The target is UPF0102 protein DE176_04490 from Bacillota.

Target sequence: MLLGRYGEALAAEYLRKKGCRILAMNYRTRLGELDVIAADRRYVIFAEVKLRKNAAFAEAREFVTFAKRQKLAAAAEEWLQKNPQKLQPRFDVIEIYAPDGVDTIKPDIRHWENAFTLD

Starting minibinder sequence: PPQDVKDAIIIIKSLTLTRLGYEGIKPSSPEGRRIALTYYRDHAPYLGVKPENMPLLKEAFDEFLKELEEMN

All structures and outcomes are computed rather than measured, with each effect drawn from a comparison of predicted interfaces.

## Trial 1: positions 7 and 15

In the binder variant carrying Asp7→Phe and Leu15→Arg, predicted recognition of the target is far poorer than in the starting design, which remains the incumbent (the best design so far). Both positions lie on binder helix 1, where Asp7 rests against target Leu2 and Leu15 against target Ala9 and Leu10. The variant cannot be placed reliably. A charged arginine may suit that nonpolar patch poorly, but the two mutations are not separated.

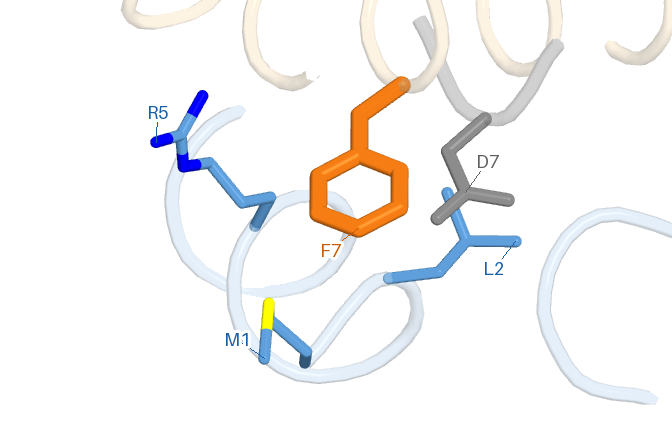
Asp7→Phe near target Met1, Leu2 and Arg5, with the old side chain gray, the new one orange and target residues blue. The close-ups each come from a single predicted structure, whose polar contacts are dashed; a bond that most other predictions lack is treated as absent in the text.

## Trial 2: position 11

Ile11→Trp is predicted to make the binder far less potent than the incumbent. Ile11, on helix 1, nestles among target Leu2, Arg5 and Tyr6. No dependable binding mode emerges with tryptophan, whose large ring may not fit this space.

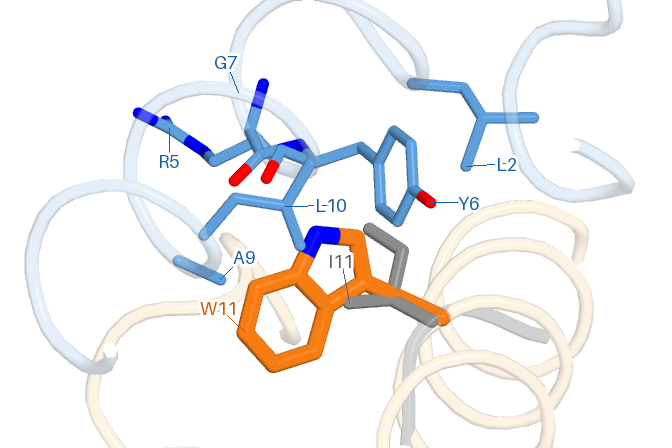
Ile11→Trp, overlaid on the incumbent's pose, with target Leu2, Arg5, Tyr6 and Ala9.

## Trial 3: positions 14 and 43

Ser14→Val with His43→Leu produces far looser modelled binding than the incumbent. Ser14, on helix 1, contacts target Val102 and hydrogen-bonds to its backbone. His43, on helix 2, lies against target Ala9 and Glu13 and hydrogen-bonds to the latter. Neither new side chain can form such bonds, although the variant's uncertain placement leaves the cause open.

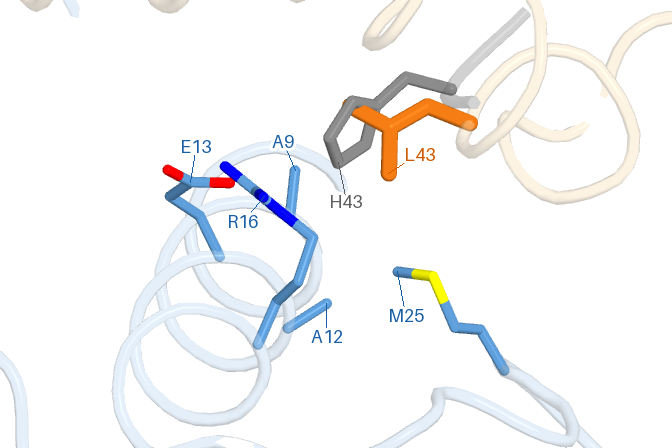
His43→Leu with target Ala9, Glu13 and Arg16.

## Trial 4: positions 14 and 47

With Ser14→Phe and Leu47→Asp, computed recognition is much poorer than in the incumbent. Phenylalanine puts a bulky ring where serine meets target Val102, while the binder's loop residue Leu47 only grazes target Arg5. Aspartate could in principle pair with that arginine, but there is no trustworthy structure to show it.

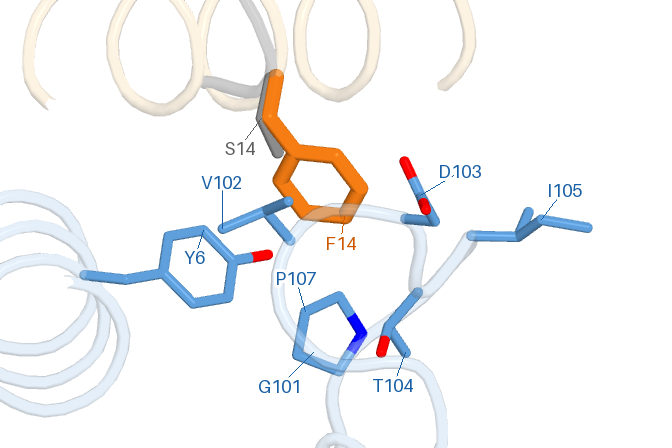
Ser14→Phe, overlaid on the incumbent's pose, with target Tyr6, Val102 and Asp103.

## Trial 5: position 11

Ile11→Gln is expected to leave the binder far less potent than the incumbent. The new contacts are unresolved. Glutamine is close to isoleucine in size but polar, which suggests that the site formed by target Leu2, Arg5 and Tyr6 depends on nonpolar packing.

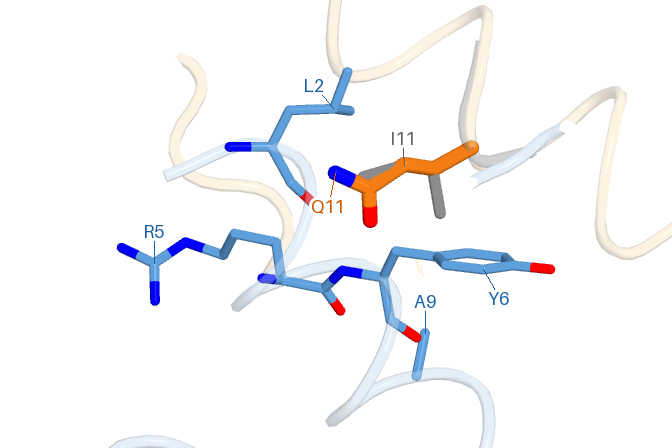
Ile11→Gln, overlaid on the incumbent's pose, with target Leu2, Arg5 and Tyr6.

## Trial 6: positions 7 and 14

Asp7→Trp with Ser14→Tyr gives looser predicted binding than the incumbent. Large aromatic groups replace the short side chains facing target Leu2 and Val102, respectively. Crowding is plausible, but the complex is too uncertain to locate it.

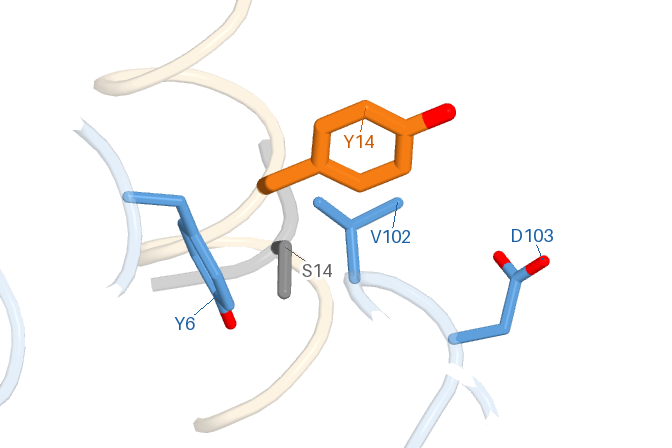
Ser14→Tyr with target Tyr6, Val102 and Asp103.

## Trial 7: positions 7, 10, 14 and 47

In the variant combining Asp7→Glu, Ile10→Val, Ser14→Arg and Leu47→Trp, modelled recognition is poorer than in the incumbent. On helix 1, Glu7 keeps the contact with target Leu2, but Val10 scarcely reaches target Val102, which Ile10 contacts. Arg14 trades serine's hydrogen bond for a salt bridge to target Asp103 and lies along target Tyr6 and Val102. Trp47 gains a backbone-mediated hydrogen bond with target Arg5. The added interactions apparently do not offset the lost fit, though no single mutation can be blamed.

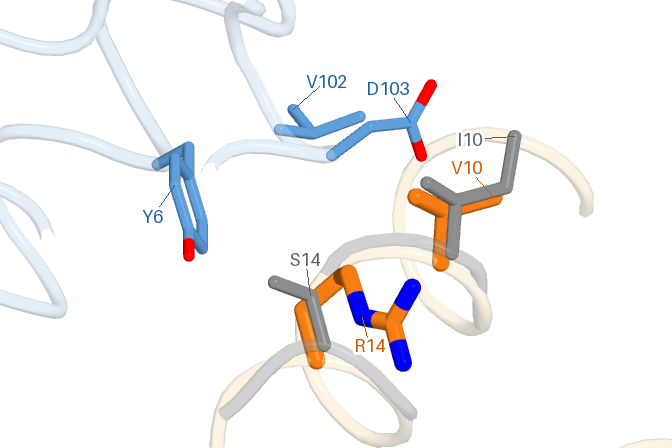
Ser14→Arg and Ile10→Val with target Tyr6, Val102 and Asp103.

## Trial 8: positions 14 and 42

Ser14→Met and Asp42→Leu together are predicted to render the binder less potent than the incumbent. Met14 spreads across target Tyr6, Val102 and Asp103 but lacks serine's hydrogen bond. On helix 2, Leu42 preserves contact with target Arg16 and removes a negative charge near target Glu13. That should relieve repulsion, so methionine is the likelier liability, although this pair cannot establish it.

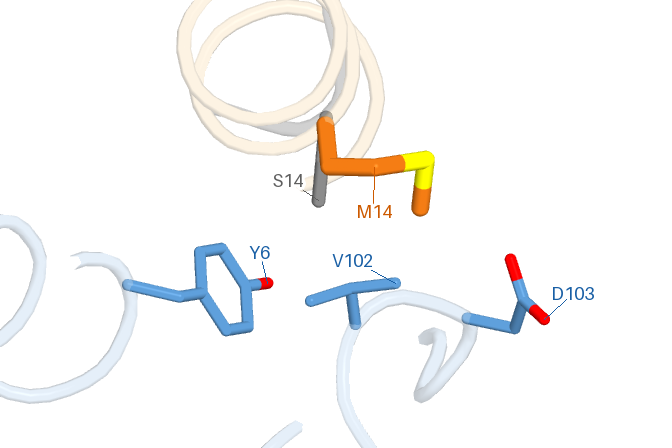
Ser14→Met with target Tyr6, Val102 and Asp103.

## Trial 9: positions 11 and 46

Compared with the incumbent, Ile11→Leu with Tyr46→Arg produces much looser computed binding, and the variant's position on the target is unclear. Leucine stays nonpolar but branches differently, which could disturb the fit against target Leu2, Arg5 and Tyr6. Equally, the binder's loop may suffer from exchanging the ring that leans on target Met25 for a charged group.

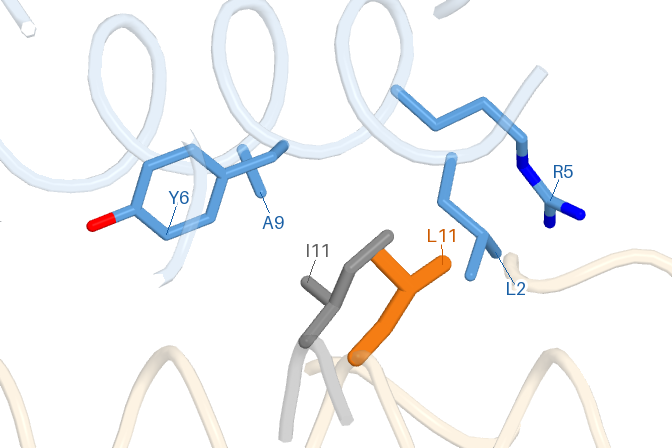
Ile11→Leu with target Leu2, Arg5 and Tyr6.

## Trial 10: position 14

In the Ser14→His variant, predicted recognition is poorer than in the incumbent. Its contacts cannot be assigned with confidence, but this single mutation isolates a cost at position 14. The imidazole ring may be too large for the space serine occupies beside target Val102.

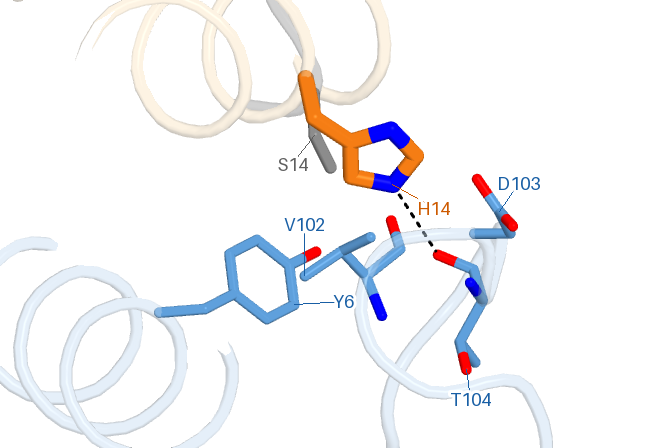
Ser14→His with target Tyr6, Val102, Asp103 and Thr104.

## Trial 11: positions 7 and 43

Asp7→Ile with His43→Leu is expected to lower binding potency relative to the incumbent. Isoleucine seems chemically compatible with target Leu2, whereas leucine cannot reproduce histidine's hydrogen bond to target Glu13. That loss would also fit trial 3, but neither trial isolates His43→Leu or yields a reliable complex.

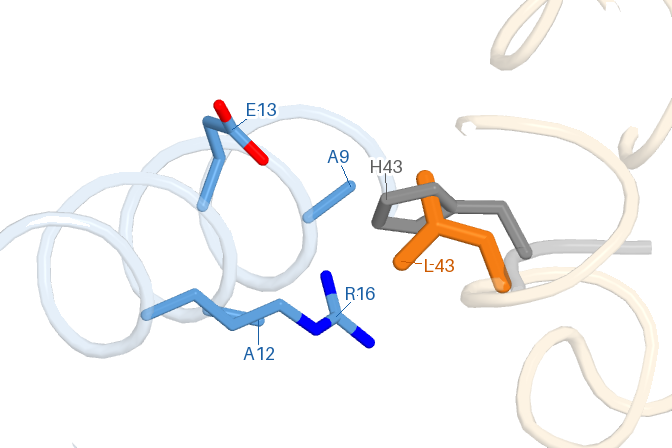
His43→Leu with target Ala9, Ala12, Glu13 and Arg16.

## Trial 12: position 18

Thr18→Asn produces tighter predicted binding than the incumbent and is carried forward. Thr18, on helix 1, only brushes target loop residues Thr104, Ile105 and Pro107. Asn18 hydrogen-bonds to the backbone of target Thr104 and settles against Ile105, while binder Ile10 gains contact with target Leu2. Asparagine's amide extends farther than threonine's hydroxyl, which probably brings the loop backbone within reach.

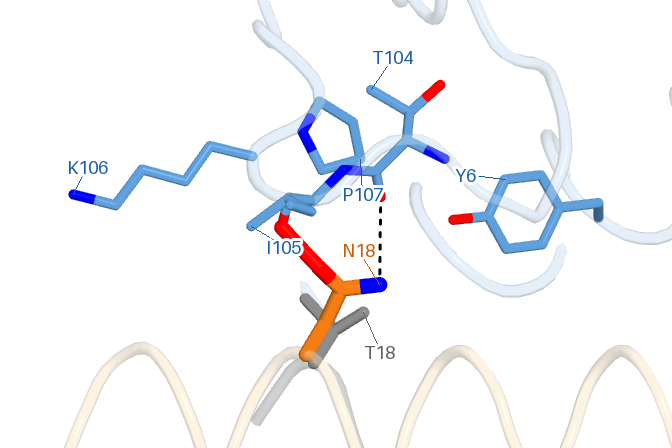
Thr18→Asn with target Tyr6, Thr104, Ile105 and Pro107.

## Trial 13: positions 22 and 39

With Tyr22→Arg and Tyr39→Lys, modelled recognition improves over the incumbent, and both mutations are kept alongside Asn18. On helix 2, Lys39 turns tyrosine's simple contact with target Glu13 into a salt bridge, and binder Asp42 no longer sits close to that like charge. On helix 1, Arg22 gives up tyrosine's contact with target Lys106 and only skims Ile105. Better charge matching around target Glu13 is the likelier explanation, though neither mutation is tested alone.

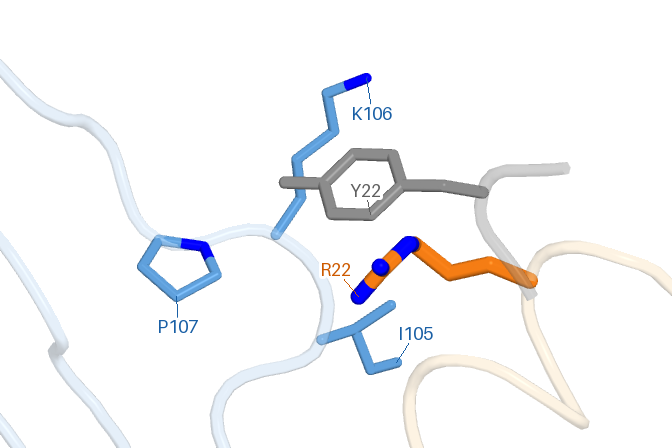
Tyr22→Arg with target Ile105, Lys106 and Pro107.

## Trial 14: positions 7 and 14

Asp7→Phe with Ser14→Trp is predicted to make the binder far less potent than the incumbent. Phe7 retains contact with target Leu2. Trp14 loses serine's hydrogen bond but reaches target Leu2, Tyr6 and Val102, and binder Leu15 picks up contact with target Ala9. These contacts do not explain so large a decline, although it fits the poor showing of other variants with a bulky residue 14.

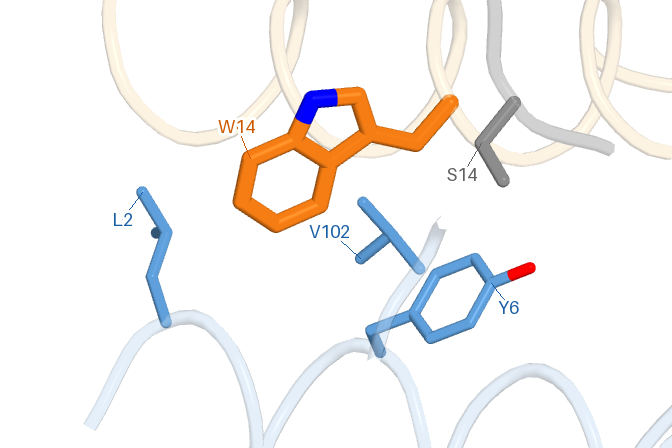
Ser14→Trp with target Leu2, Tyr6 and Val102.

## Trial 15: positions 7 and 43

Asp7→Phe with His43→Trp gives far looser computed binding than the incumbent, with no credible docked arrangement. Tryptophan may overfill histidine's place against target Ala9 and Glu13. However, every variant carrying Phe7, at the position facing target Leu2, fares very poorly, so either mutation could be responsible.

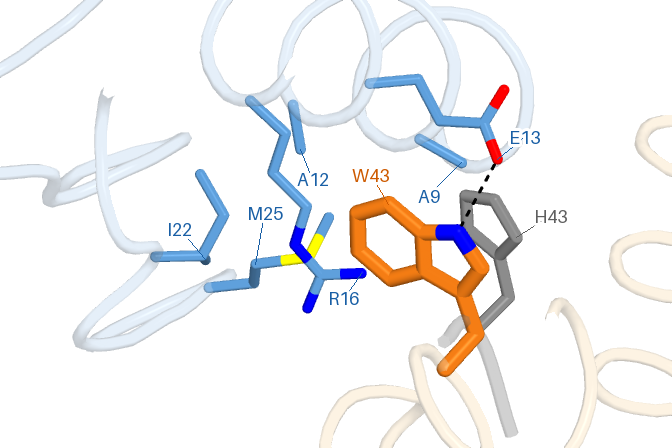
His43→Trp with target Ala9, Glu13, Arg16 and Met25.

## Trial 16: positions 14, 21, 55 and 70

In the variant combining Ser14→Ala, Gly21→Lys, Pro55→Ala and Glu70→Phe, predicted recognition is better than in the incumbent, and all four are carried forward. Ala14 stays against target Val102 without serine's hydrogen bond, suggesting that small size matters more here than that bond. Lys21, on helix 1, reaches target Ile105, whereas glycine makes no lasting contact. Positions 55 and 70, on helix 3, have no persistent target contact before or after. The gain cannot be assigned to any one mutation.

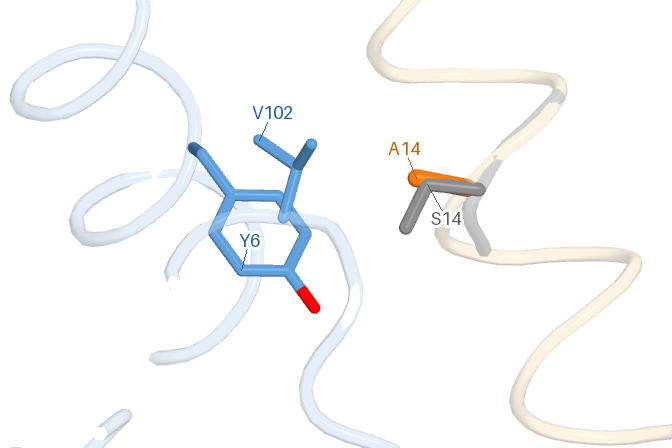
Ser14→Ala with target Tyr6 and Val102.

## Trial 17: position 15

Leu15→Glu is expected to render the binder far less potent than the incumbent, in which Leu15 now lies against target Tyr6 and Leu10. Glu15 keeps only the Tyr6 contact, and binder Asn18 loses a hydrogen bond to that tyrosine. Around target Glu13, binder His43 loses its hydrogen bond, Lys39 loses its packing, and the like-charged Asp42 comes close again. A carboxylate on this nonpolar patch appears to unsettle both binding helices.

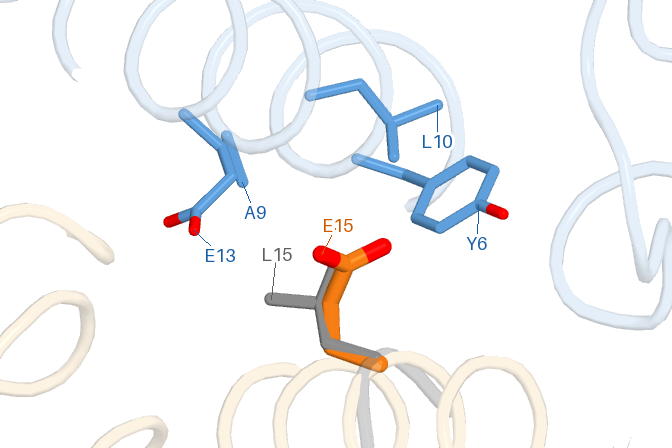
Leu15→Glu with target Tyr6, Ala9, Leu10 and Glu13.

## Best design

The trial 16 variant is the best overall and ranks far above the starting design, with a confidently predicted interface. It carries Ser14→Ala, Thr18→Asn, Gly21→Lys, Tyr22→Arg, Tyr39→Lys, Pro55→Ala and Glu70→Phe.

Final sequence: PPQDVKDAIIIIKALTLNRLKREGIKPSSPEGRRIALTKYRDHAPYLGVKPENMALLKEAFDEFLKELEFMN

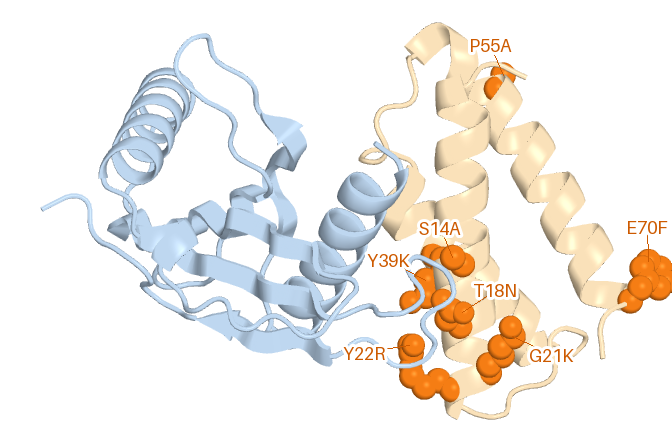
The final complex, with the target pale blue, the binder pale orange and side chains that differ from the start as orange spheres.

## What the predictions favor

The predictions favor a nonpolar center on binder helix 1, with Ile11 against target Leu2, Arg5 and Tyr6, Leu15 against target Tyr6 and Leu10, and a small alanine or serine at position 14 beside target Val102. Binder Asp7 and Ile10 flank this center at target Leu2.

Farther along the helix, polar side chains suit the target's loop backbone. In the final model, binder Asn18 hydrogen-bonds to target Tyr6 and the backbone of Val102 and Thr104. Binder Lys21 and Arg22 both lie against target Ile105, with Arg22 also bonding to its backbone. On helix 2, the favored partners for target Glu13 are a positive charge at position 39 and a hydrogen-bonding histidine at 43. Binder Asp42 meets target Arg16, and the ring of binder Tyr46 covers target Ile22 and Met25.

Single mutations argue against a bulky or polar residue at binder position 11, a negative charge at 15 and histidine at 14. Combined mutations argue, less directly, against other large residues at 14, arginine at 15, aromatic residues at 7, and replacing His43 or Tyr46.